Client: The target is an amine oxidase domain-containing protein, possibly just one domain of it. Where does the minibinder sit?

Target sequence: MWERIDYKGFEIWVLPILAYGPPTPDTPYHYNGYVCRPGADLRHAGQRTQFYELGNVFDTEAKALDAAYHAGRDLVDKLIEKG

Starting binder: ENYVILVEDKDLNPYAVYLSIDPDTGKVTVPPGPDIRIRVEATPKDDGSYDFIAYLSPADEPDKEEQIKVVGAKKLN

Consultant: Its 77 residues form a strand-rich fold that lies against the target's strands, around I17, H30 and Y34, and against loops bearing Y20, Y52 and L54. All structures and binding effects here are inferred by computation, not observed.

Client: What comes of changing S to T at position 20 and R to K at position 37 of the binder?

Consultant: That design is a better predicted binder and becomes the incumbent. Binder position 20, on strand 2, has no lasting target contact with either residue, while position 37, on strand 4, only grazes target Y20 before and after. The contacts do not explain the gain.

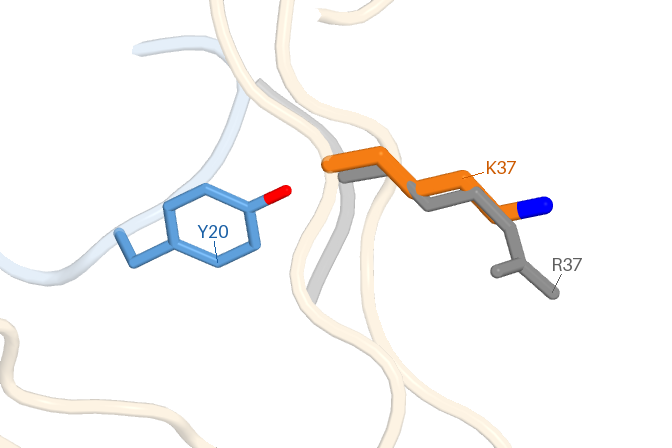
R to K at position 37 beside target Y20, with the old side chain gray, the new orange and the target blue. Only one of the repeated predictions is pictured each time, with dashes for its possible hydrogen bonds; a bond that most other predictions lack is treated as absent in the text.

Client: And I to E at position 36, with I to P at position 38?

Consultant: It is predicted to bind far worse than the incumbent. Both strand 4 isoleucines rest against target Y20 and hydrogen-bond to it through their backbones. E36 merely brushes it, P38 loses steady contact, and binder G33 also loses its bond to Y20. Binder Y15 gains contact there, but a charge and a proline probably disrupt the ring's nonpolar seat.

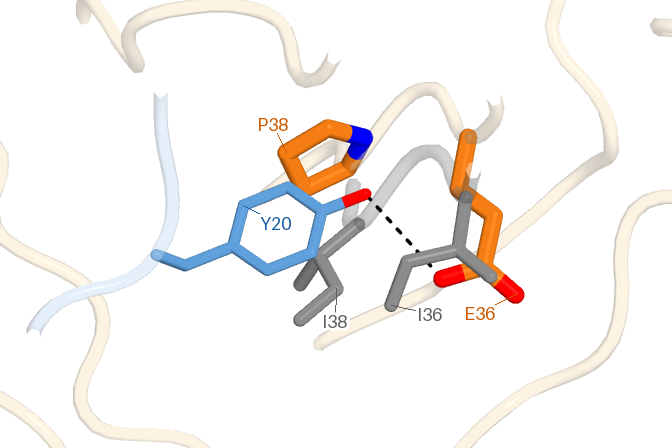
I to E at position 36 and I to P at position 38, with target Y20.

Client: What about E to D at position 1 and A to V at position 16?

Consultant: This is predicted to bind better, and both changes carry forward. Position 1 stays out of steady contact. On strand 2, V16 keeps alanine's backbone hydrogen bond to target Y20 and its contact with H30, and also reaches target I17 and L54. Valine's extra nonpolar bulk plausibly helps, although the two changes are not separated.

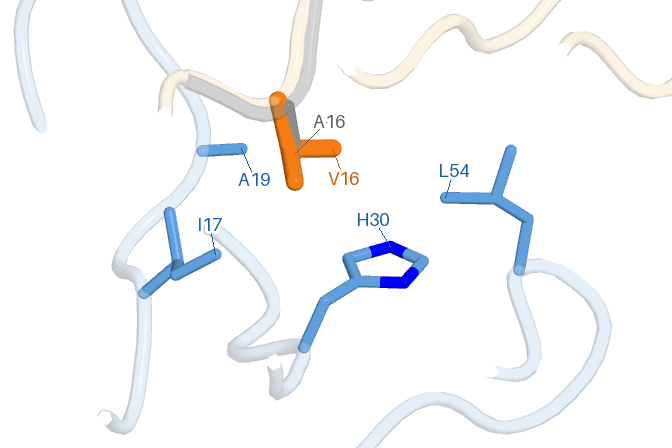
A to V at position 16, among target I17, A19, H30 and L54.

Client: How does P to S at position 32 fare with I to Y at position 36?

Consultant: The design is a poorer predicted binder. The loop's P32 lies against target P22, which serine only skims. Y36 retains the backbone bond to target Y20 but loses isoleucine's packing, so a larger side chain need not make a closer fit.

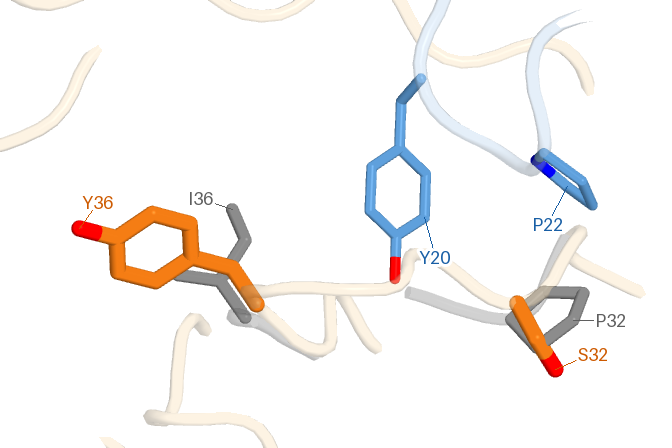
P to S at position 32 and I to Y at position 36, with target Y20 and P22.

Client: And V to A at position 16, plus I to L at position 38?

Consultant: That is predicted to bind worse. Alanine gives up target I17 and L54. L38 still touches target Y20 but loses the backbone hydrogen bond, perhaps because different branching shifts the strand. Either change could be responsible.

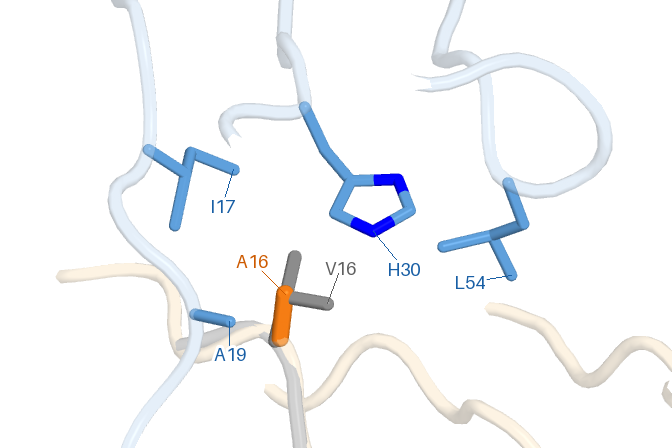
V to A at position 16, near target I17, A19, H30 and L54.

Client: What follows from Y to F at position 15 and Y to D at position 18?

Consultant: A far poorer predicted binder. Position 15 hardly meets target I17 either way. Further along strand 2, Y18 nestles against target A19, P28 and H30 and hydrogen-bonds to H30, whereas short, charged aspartate just grazes A19. Losing that ring is the likelier cause. Contacts from binder V4 and P32 also disappear.

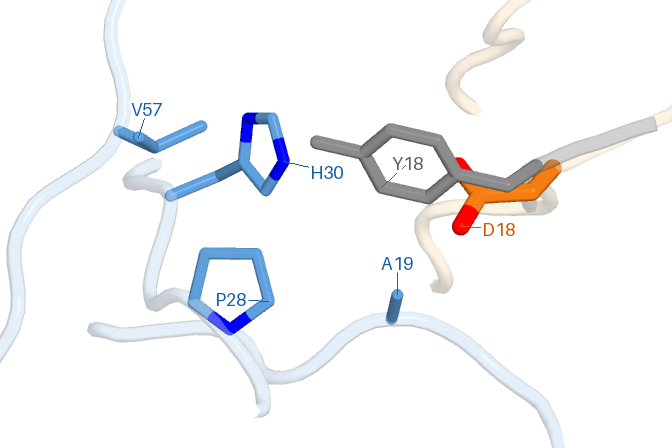
Y to D at position 18, with target A19, P28, H30 and V57.

Client: On strand 6, what about V to T at position 71 and G to K at position 72?

Consultant: The pair is predicted to bind much worse. V71 both presses on target Y52 and bonds to it through the backbone. Threonine, similar in shape but polar, does neither. K72 picks up contact with Y52, apparently without compensating.

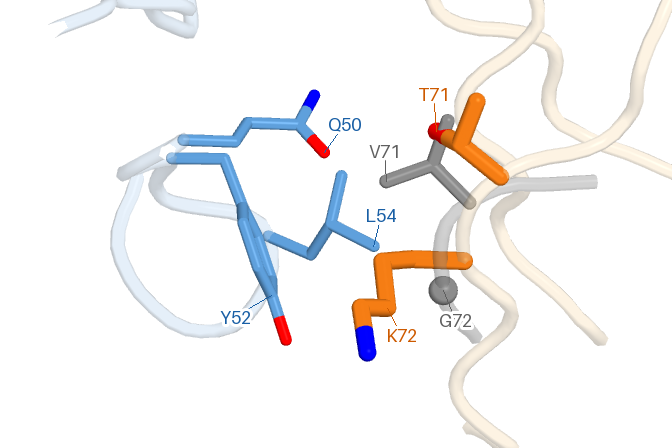
V to T at position 71 and G to K at position 72, beside target Q50, Y52 and L54.

Client: And V to L at position 16 with V to I at position 17?

Consultant: It is a much poorer predicted binder. L16 keeps target I17, H30 and the Y20 backbone bond but loses L54, while binder I17 still meets Y20. Elsewhere, binder L6 parts from target L54, and binder I38 loses its bond to Y20. The added bulk may nudge neighboring strands out of place.

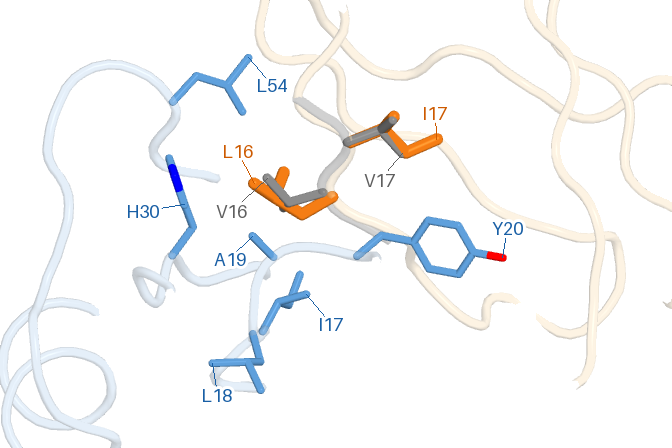
V to L at position 16 and V to I at position 17, amid target I17, Y20, H30 and L54.

Client: What happens with Y to W at position 18 and G to S at position 33?

Consultant: The design is predicted to bind worse. Tryptophan preserves the contacts with target P28 and H30, hydrogen bond included, and trades A19 for V57. S33 touches target Y20 but lacks glycine's backbone bond to it. That loop may need glycine's flexibility, though the larger ring could also contribute.

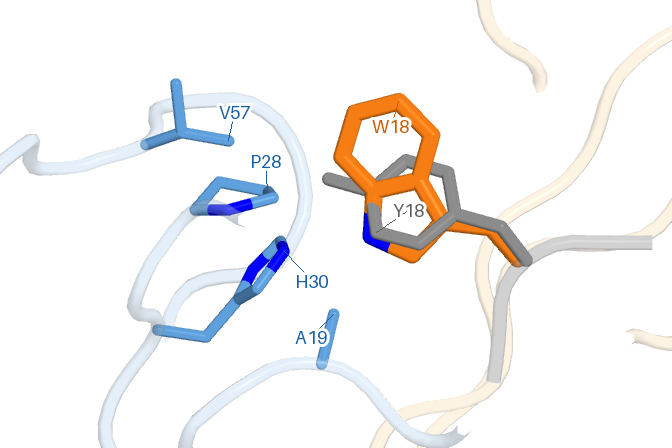
Y to W at position 18, facing target A19, P28, H30 and V57.

Client: On strand 1, how about L to M at position 6 and E to L at position 8?

Consultant: These give a poorer predicted binder. Methionine holds on to target Y52 and L54 and adds N32. Leucine, however, cannot replace E8's hydrogen bonds to target Y34 and Q50, which suggests that this patch prefers a polar partner.

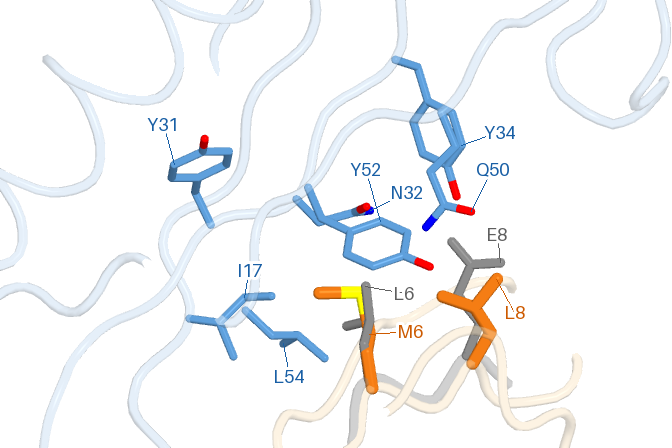
L to M at position 6 and E to L at position 8, with target N32, Y34, Q50, Y52 and L54.

Client: And P to T at position 14 with K to L at position 74?

Consultant: This is a better predicted binder and the new incumbent. On strand 2, T14 keeps target I17 and N32 but drops L15. On strand 6, L74 keeps target L54, a natural partner for leucine, but drops G55. Meanwhile binder E8 gains a salt bridge with target R48, and binder L12 reaches target Y34 and R43, so the benefit may be indirect.

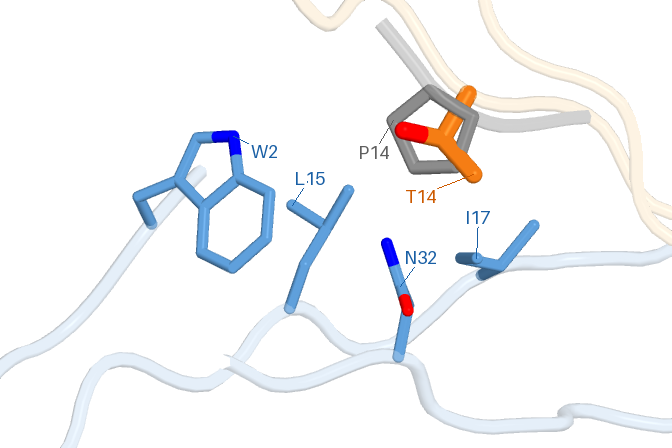
P to T at position 14, near target W2, L15, I17 and N32.

Client: What about P to N at position 32 and G to L at position 72?

Consultant: Against the new incumbent, it is predicted to bind far worse. L72 settles onto target Y52 and L54, which glycine scarcely reaches, but binder N32 abandons target P22. Binder V30 and G33 also let go of target Y20, while binder Y18 gains a backbone bond to it and loses target P28. Disturbing the loop may outweigh the new contacts.

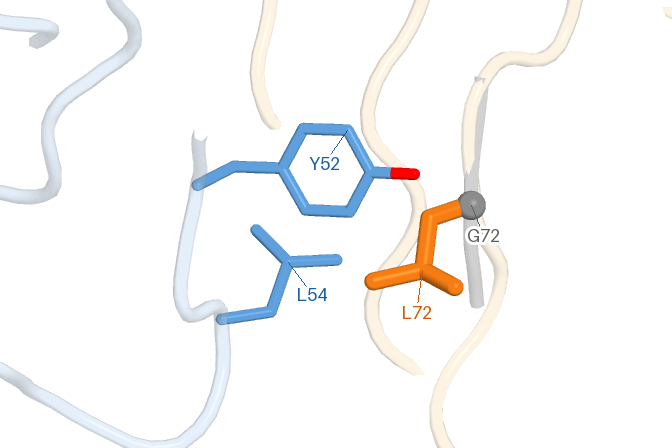
G to L at position 72, beside target Y52 and L54.

Client: And L to R at position 6 with I to S at position 38?

Consultant: That is a far poorer predicted binder, with no reliable placement on the target, so its contacts cannot be read. In the incumbent, L6 leans on target Y52 and L54, and I38 on Y20. Charged or polar replacements presumably undermine those nonpolar contacts.

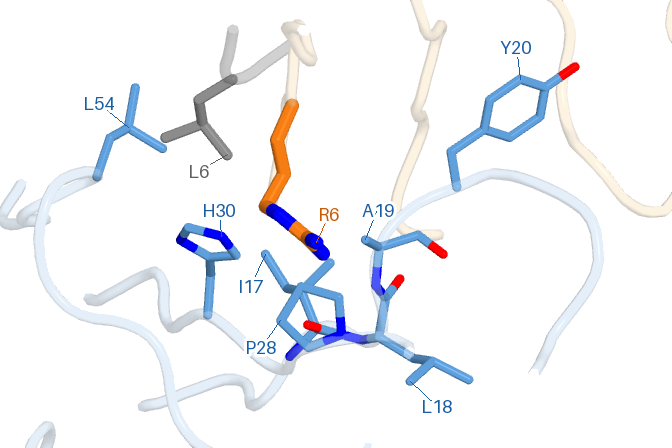
L to R at position 6, laid onto the incumbent's pose, with target I17, Y20, H30 and L54.

Client: How does V to A at position 16 do alongside L to K at position 74?

Consultant: It is predicted to bind much worse. Both restore starting residues: A16 loses target I17, while K74 keeps L54 and regains G55. Binder T14 adds a hydrogen bond to target N32. The result fits a preference for valine at 16, though the contacts hardly explain so large a drop.

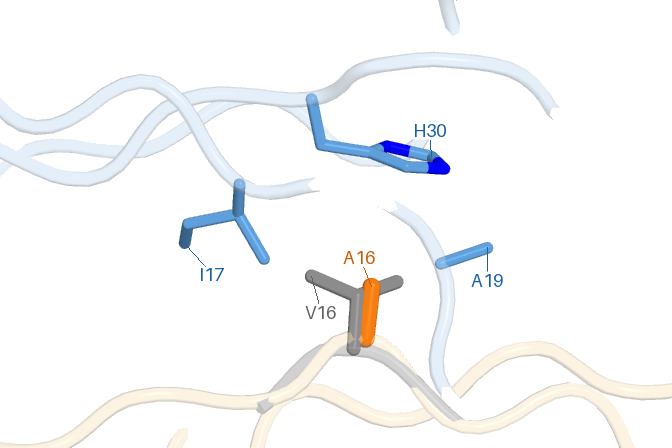
V to A at position 16, with target I17, A19 and H30.

Client: What of L to G at position 12 and T to V at position 14?

Consultant: The result is a much poorer predicted binder. V14 meets target I17 and N32 just as threonine does. Glycine, lacking a side chain, forfeits L12's contacts with target Y34, L42 and R43, and binder E8 loses its bond to target Q50. The missing leucine is the more probable cause.

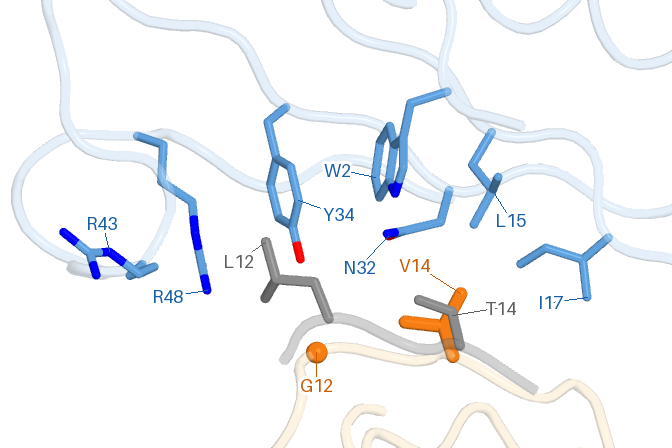
L to G at position 12 and T to V at position 14, among target I17, N32, Y34 and R43.

Client: And E to I at position 8 with L to Q at position 12?

Consultant: This design is predicted to bind worse. Isoleucine removes the hydrogen bonds to target Y34 and Q50 and the salt bridge with R48. Glutamine only brushes target Y34 and leaves L42 and R43. Exchanging the polar and nonpolar roles seems to mismatch this patch.

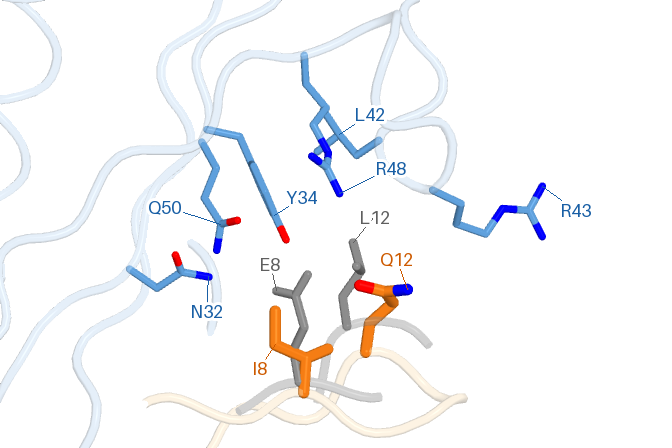
E to I at position 8 and L to Q at position 12, with target Y34, L42, R43, R48 and Q50.

Client: Which design comes out best overall?

Consultant: The incumbent, a far better predicted binder than the start. It carries D1, T14, V16, T20, K37 and L74. These arrive in pairs, so none earns credit alone.

Its sequence: DNYVILVEDKDLNTYVVYLTIDPDTGKVTVPPGPDIKIRVEATPKDDGSYDFIAYLSPADEPDKEEQIKVVGALKLN

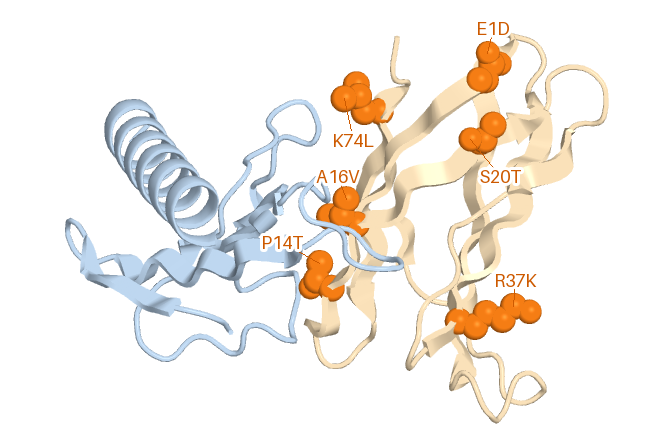
The whole final complex, with the target pale blue, the binder pale orange and side chains that differ from the start as orange spheres.

Client: So what does this target want from a binder?

Consultant: The predictions favor surrounding target Y20 with nonpolar side chains from binder V17, V30, I36 and I38, and with backbone hydrogen bonds from V16, G33, I36 and I38. Nearby, they favor proline at 32 against target P22, tyrosine at 18 against target H30, and valine at 16 over smaller alanine or larger leucine.

For target Y52 and L54, they favor aliphatic partners: binder V4, L6, V71 and L74. Around target Y34, they favor glutamate at 8 for hydrogen bonds and the salt bridge, with leucine at 12 for packing.

They argue against putting polar or charged residues in those nonpolar seats, making position 8 nonpolar, or replacing the loop's proline and glycine. Even added contacts can accompany a poorer predicted binder when established ones are lost.